# Editing a minibinder against an FMN reductase

Our target is an NAD(P)H-dependent FMN reductase from Actinomycetes.

Target sequence: MTGPTSPDLKIILASTRPGRVGLPVARWVEEEARRHGGFAVELVDLAEVNLPFMNEPHHPRLRRYVHQHTRDWSEKVAEADAFVFVMPEYNYGYNAELKNAIDYLHHEWQYKPVGLVSYGGVSAGTRAAQMIKQVVTTLKMVPLNEAVSIPFVRDFLDEESALVPNGVMQAAATAMFDELARVERALRPLRLAAAAETAA

We start from a helical minibinder of 84 residues.

Starting binder: SEEREQQRQDMEFILNLQVQQFNQLVASGNGGVPHREVYDYFKDLLDRLQRHFPGLDDEGAEEFEEELDQYLEDNEDDDDDRRR

Here is the predicted structure of the unmutated complex.
């Protein structure tokens, strides 16, 4: 099978606070995605997207968006064939900004795989990763078992605050991207079928 | 004792995810990572987990440590062939 265009991958940099370690982590994930070669890669920084707290008056499943920031976000998410979420663990969960970005939309997420990248201290953000699985599953996304979890993430930052991976991290990222591409290919017919129903 | 039980549950949750990561990596053929490097990584994580929860005796952690030690003993000699 020849595919003239690579699937569109949006890597969501979820943390927004100044000094966020998520930035060097997301830049490493972006580099690994480009090295993998299976995707057209875009890093999407939620600090730059800058969504206000959810302020749409209608349920997102109705797609009756009244704000331009929602329509812009809808276009960005709709472009994606696959996602990677790069998320911190705050208080046993993932960050509020990621939840807010997810809650703005509904149909734009459906039938898309998501790779989970978490980081932190001893838990490597895995409780945040576990928590988000129920959220994305209800949106008919497919979270991958092949995840990247980075314990003691500050140990991997060099003097320039760039992330320097070890072999285990690189192997986990490769496995994640291999499975992401595989699952995206399997889900694509479902998205095409859903689009045909809407157009009819 | 509620705090201690919660700490035990937290430790066991993290431990189980470490074990799962190890098993998935090994089942995939290590992704080209030498067996010694796999051992060193998970041994360090386990040691740090135990230090983060001092005073908690956990049979699962002891079993995983034995599993890691046995894994290295069984596989370390193969690393030279993999680096060719």
């Amino acid at each position: 099978m020849t595919g003239p265009t690579s699937p569109d991958l949006k890597i969501i940099l979820a943390s927004t606070r100044p000094g966020r370690v998520g930035l060097p982590v997301a830049r490493w994930v972006e580099e690994e995605a480009r090295r993998h070669g299976g995707f057209a890669v875009e890093l999407v920084d939620l600090a730059e997207v800058n969504l206000p707290f959810m302020n749409e008056p209608h349920h997102p499943r109705l797609r009756r968006y009244v704000h331009q920031h929602t329509r812009d976000w809808s276009e960005k998410v709709a472009e994606a064939d696959a996602f990677v979420f790069v998320m911190p663990e705050y208080n046993y969960g993932y960050n509020a900004e990621l939840k807010n970005a997810i809650d703005y939309l509904h149909h734009e997420w459906q039938y898309k795989p998501v790779g989970l990248v978490s980081y932190g201290g001893v838990s490597a953000g895995t409780r945040a990763a576990q928590m988000i699985k129920q959220v994305v599953t209800t949106l008919k996304m497919v979270p991958l078992n092949e995840a990247v979890s980075i314990p003691f993430v500050r140990d991997f930052l060099d003097e320039e605050s760039a992330l320097v991976p070890n072999g285990v991290m690189q192997a986990a990222a490769t496995a994640m991207f291999d499975e992401l591409a595989r699952v995206e290919r399997a889900l694509r017919p479902l998205r095409l079928a859903a689009a045909a129903e809407t157009a009819a | 004792s509620e705090e201690r039980e919660q700490q035990r549950q937290d430790m066991e949750f993290i431990l189980n995810l470490q074990v799962q990561q190890f098993n998935q990596l090994v089942a995939s053929g290590n992704g080209g990572v030498p067996h010694r490097e796999v051992y060193d990584y998970f041994k360090d994580l386990l040691d740090r987990l135990q230090r983060h929860f001092p005073g908690l005796d956990d049979e699962g952690a002891e079993e995983f440590e034995e599993e890691l030690d046995q894994y290295l003993e069984d596989n370390e000699d193969d690393d030279d062939d993999r680096r060719r």

The site has two neighboring parts. The binder's first helix lies across the target's loop residues Y92, V122 and S123 and helical residues T126, R127 and Q130, then reaches V168. Its second helix meets the target's P151, F152 and D155, along with V122 and the stretch from N166 to V168.

Every structure and binding verdict you'll meet is computed, and none is measured. At each step, a script makes one edit to the best design so far, which I'll call the incumbent.

## Step 1: R83->L

We begin near the end of the binder's third helix, where R83 has no stable contact with the target. With R83->L, the predicted binding is about unchanged from the incumbent.

The leucine finds no partner either, so this position probably lies too far from the interface to matter. We keep the starting design.

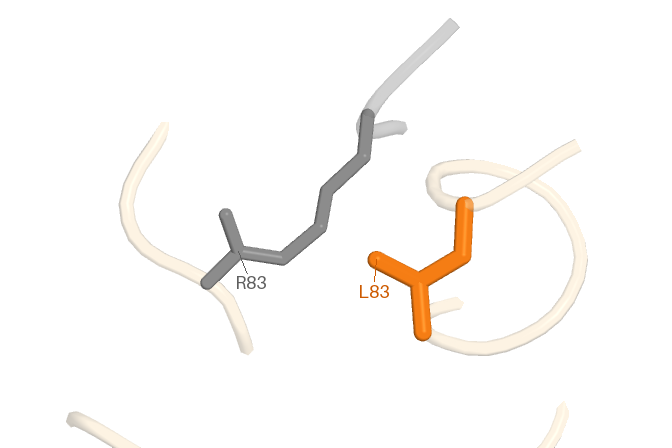
R83->L, with the old binder overlaid on the new pose, the old side chain gray and the new one orange; target residues, blue in these close-ups, are too distant to appear. These views use one predicted model apiece and draw its polar contacts as dashes; some don't hold up in repeat predictions, and the text doesn't count them.

## Step 2: H52->Y

On the binder's second helix, H52 rests against the target's V122. If I had to sum up the prediction for H52->Y in a word, it'd be neutral.

Tyrosine keeps that contact, although the binder's L49 loses its own with V122. One ring seems to cover the valine about as well as another, and the incumbent stays.

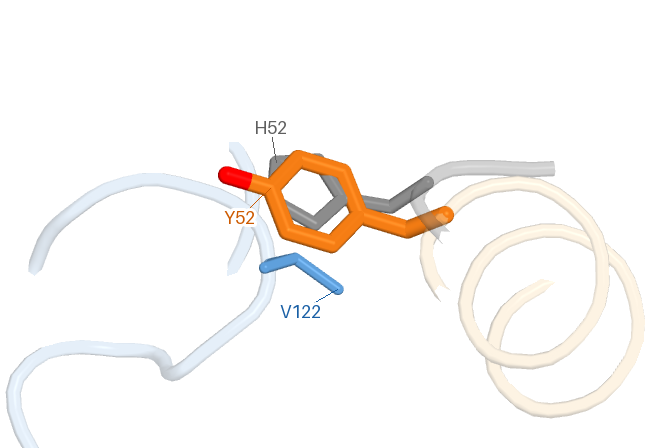
H52->Y beside the target's V122.

## Step 3: R48->L

A turn back along that helix, the binder's R48 lies against the target's F152 and forms a salt bridge with D155. The R48->L variant is predicted to bind far less strongly.

No reliable pose emerges, so I have no new contacts to describe. Arginine offers a long stem for the ring and a positive tip for the aspartate, and leucine probably falls short because it cannot do both jobs. We keep arginine.

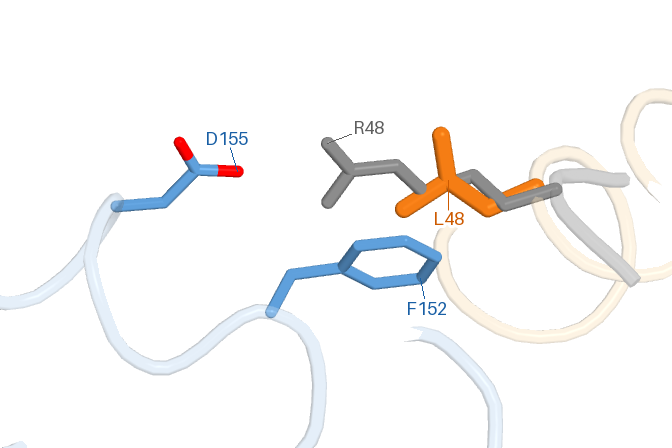
R48->L with the target's F152 and D155.

## Step 4: S28->R

The binder's S28, late in the first helix, makes no lasting contact with the target. With S28->R, predicted binding improves on the incumbent.

The arginine lies along the target's A175 and forms a salt bridge with D178. Its length and charge likely let it use a stretch of target helix that serine cannot reach. This design becomes the incumbent, and we carry R28 forward.

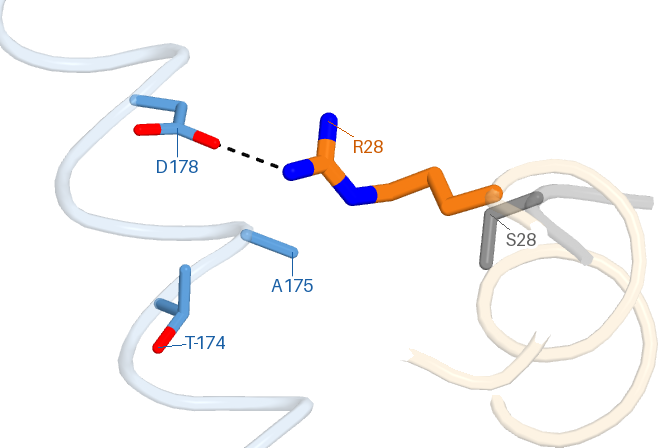
S28->R with the target's T174, A175 and D178.

## Step 5: F13->N

F13, on the binder's first helix, sits against the target's T126, R127 and Q130. In a word, the prediction for F13->N is neutral.

Asparagine holds none of those contacts. The binder also loses a hydrogen bond from Q21 to the target's S149, and the contact from L49 to V122. The contacts don't explain why this costs so little, and the incumbent stands.

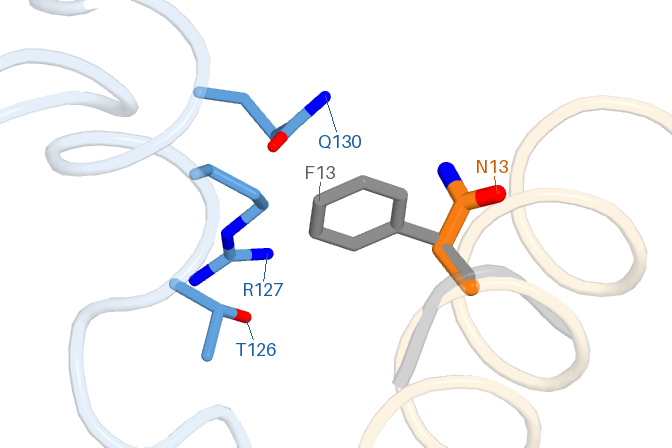
F13->N with the target's T126, R127 and Q130.

## Step 6: F13->H

Now histidine replaces the same binder phenylalanine, which spans the target's T126, R127 and Q130. The F13->H variant is expected to bind about as strongly as the incumbent.

The smaller ring touches only R127. These target residues are polar, so perhaps covering them with a large hydrophobic ring earns little. We stay with the incumbent.

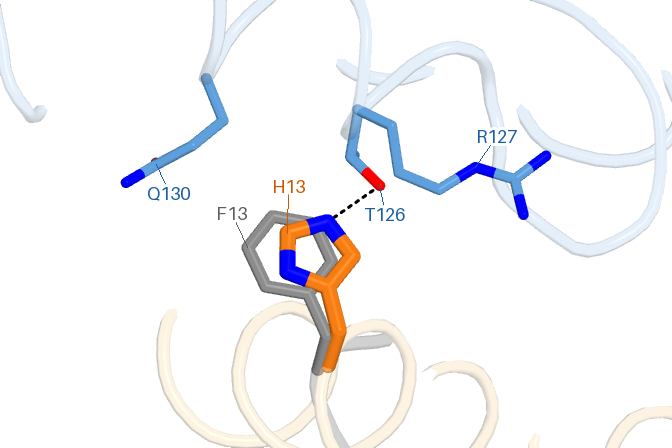
F13->H with the target's T126, R127 and Q130.

## Step 7: I14->H

Next door, the binder's I14 nestles against the target's V122 and S123. With I14->H, predicted binding is greatly weakened.

Histidine still touches S123, and it even forms hydrogen bonds with S123 and R127. But it leaves V122, as does the binder's L49. Since L49 also lets go in neutral steps, I suspect the loss of isoleucine's hydrophobic fit, which the new bonds apparently cannot replace. We keep isoleucine.

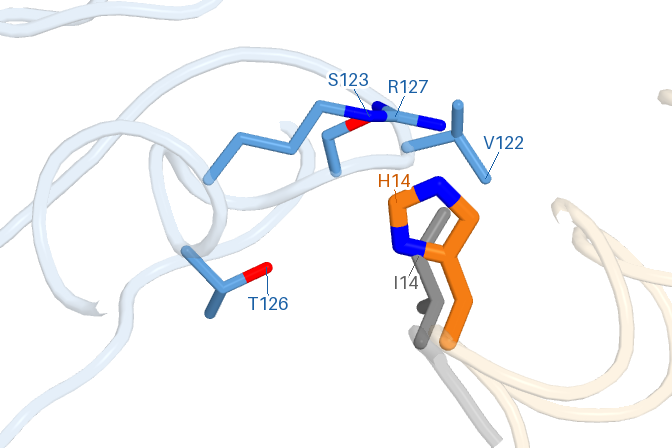
I14->H with the target's V122, S123, T126 and R127.

## Step 8: E37->D

On the binder's second helix, E37 forms a hydrogen bond with the backbone of the target's G167. My one-word summary of the prediction for E37->D is neutral.

Aspartate has the same charge but is one carbon shorter, and it makes no persistent contact. That suggests the bond contributes little, perhaps because water serves these groups just as well. The incumbent remains.

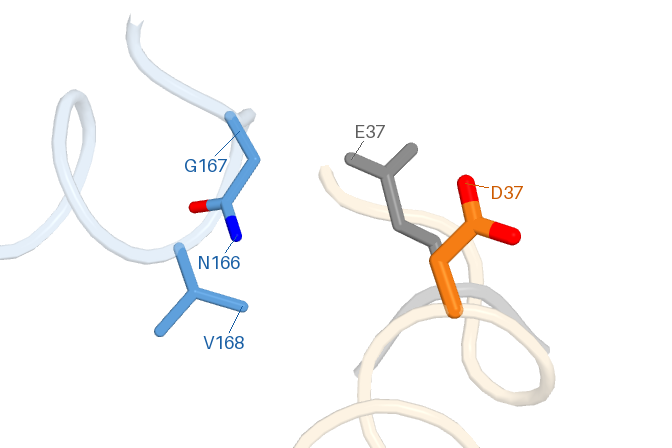
E37->D with the target's N166, G167 and V168.

## Step 9: L25->E

Back on the first helix, the binder's L25 leans on the target's V168. The L25->E variant is predicted to bind much less strongly.

Glutamate only grazes the target's V168 and A171. The binder's Q21 loses its hydrogen bond to S149, and its R28 loses the salt bridge to D178. A carboxylate is a poor match for this nonpolar patch, and it probably unsettles the neighboring contacts too. We keep leucine.

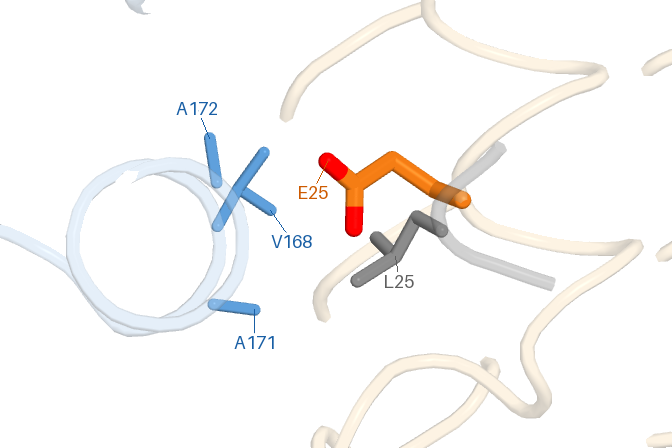
L25->E with the target's V168, A171 and A172.

## Step 10: F13->D

We return to the binder's F13, which covers the target's T126, R127 and Q130. For F13->D, the computed binding is essentially level with the incumbent.

Aspartate makes no stable contact, even with the target's positive R127 nearby, and the binder's Q21 again loses its bond to S149. With asparagine, histidine and aspartate all tolerated, I infer that the phenylalanine adds little despite its broad contact. The incumbent is unchanged.

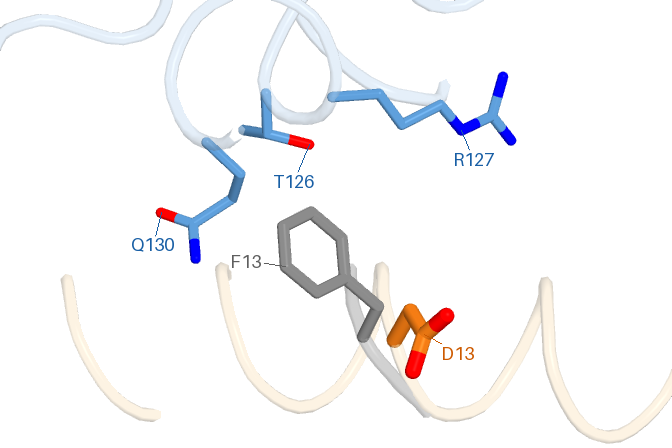
F13->D with the target's T126, R127 and Q130.

## Step 11: R48->F

Here we put an aromatic ring in place of the binder's R48, the partner of the target's F152 and D155. Summed up briefly, the prediction for R48->F is far worse.

Again the complex has no trustworthy pose. Phenylalanine could in principle stack with F152, but like leucine it offers D155 nothing. Both results point to the salt bridge, though they don't separate charge from length and shape. Arginine stays.

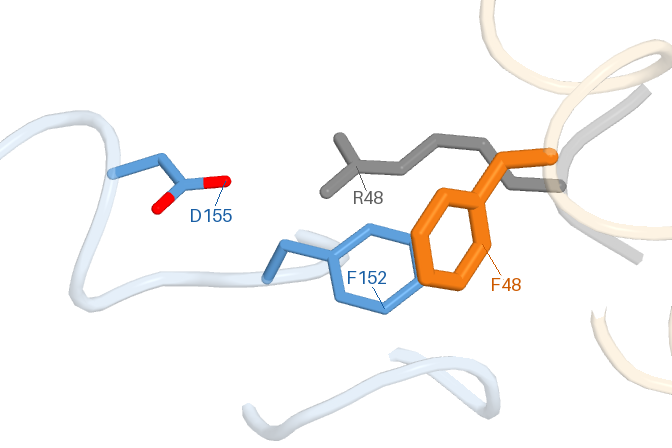
R48->F with the target's F152 and D155.

## Step 12: L17->Q

In the middle of the binder's first helix, L17 presses against the target's T126. The L17->Q variant is predicted to bind far more strongly.

Glutamine keeps the T126 contact, and the binder's Y41 gains one with the target's P151. A polar amide may suit the threonine's surroundings better, or the binder may settle slightly differently. But no new hydrogen bond appears at this position, and the contacts don't explain the size of the gain. The new incumbent carries both Q17 and R28.

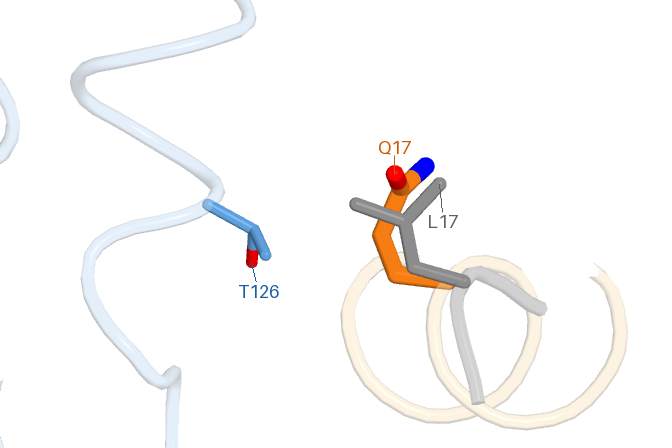
L17->Q beside the target's T126.

## Step 13: L45->V

The binder's L45, on the second helix, touches the target's P151 and F152. With L45->V, predicted binding stays about where it is.

The shorter valine reaches P151 but not F152. A smaller hydrophobic side chain seems sufficient, possibly because the binder's R48 also covers F152. We keep the incumbent.

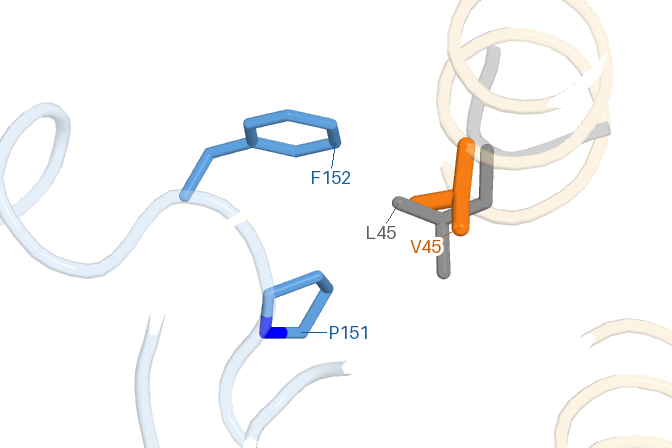
L45->V with the target's P151 and F152.

## Step 14: Y41->I

One turn earlier, the binder's Y41 now lies against the target's P151 and V168. If I give the prediction for Y41->I one word, it's neutral.

Isoleucine keeps V168 and trades P151 for the target's N166. Hydrophobic bulk appears to be enough, without a ring or hydroxyl. This also makes the P151 contact an unlikely sole explanation for step 12. The incumbent holds.

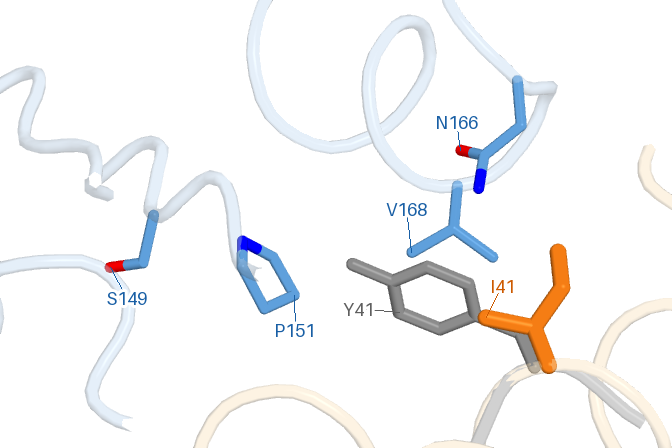
Y41->I with the target's S149, P151, N166 and V168.

## Step 15: Q24->N

In the incumbent, Q24 on the binder's first helix forms a hydrogen bond with the backbone of the target's N145. The Q24->N variant is expected to bind about equally well.

The shorter amide only brushes N145, so this backbone bond also looks dispensable. We keep the incumbent.

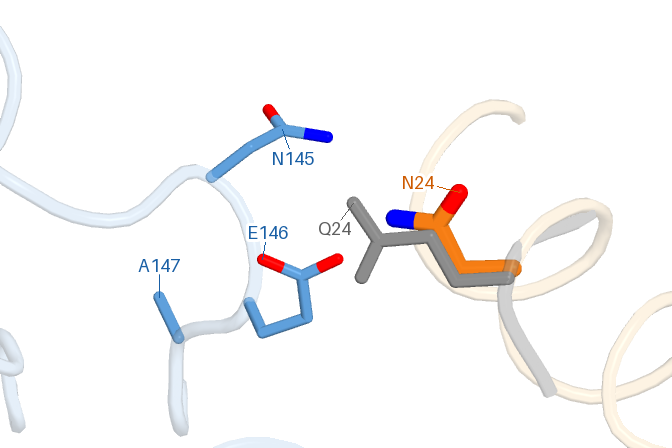
Q24->N with the target's N145, E146 and A147.

## What this target wants

The best design is the one from step 12, with S28->R and L17->Q. It is predicted to bind far better than the starting design, and its modelled interface is a confident one.

Final binder: SEEREQQRQDMEFILNQQVQQFNQLVARGNGGVPHREVYDYFKDLLDRLQRHFPGLDDEGAEEFEEELDQYLEDNEDDDDDRRR

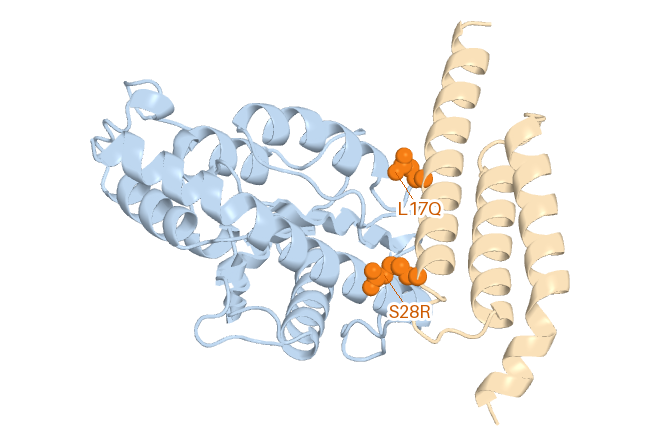
The whole final complex, with the target pale blue, the binder pale orange and the side chains that differ from the start as orange spheres.

The predictions favor long, positive side chains facing the target's aspartates: the binder's R48 at D155 and F152, and its R28 at D178 and A175. They favor aliphatic side chains at the target's valines, with the binder's I14 on V122 and its L25 on V168. Facing the target's T126, they strongly prefer glutamine to leucine at binder position 17.

There is more freedom elsewhere on the binder. Positions 41 and 45 accept the smaller hydrophobic residues tried, 52 accepts another ring, and 13 accepts polar or acidic replacements. The backbone hydrogen bonds from positions 24 and 37 each seem optional. The binder's D10 meets the target's Y92 and R127, and its V33 and F42 help surround V168, but these positions are untested.

The predictions argue against trading the binder's R48 for a hydrophobic residue, putting an acid at position 25, or giving up I14's nonpolar fit for histidine's hydrogen bonds.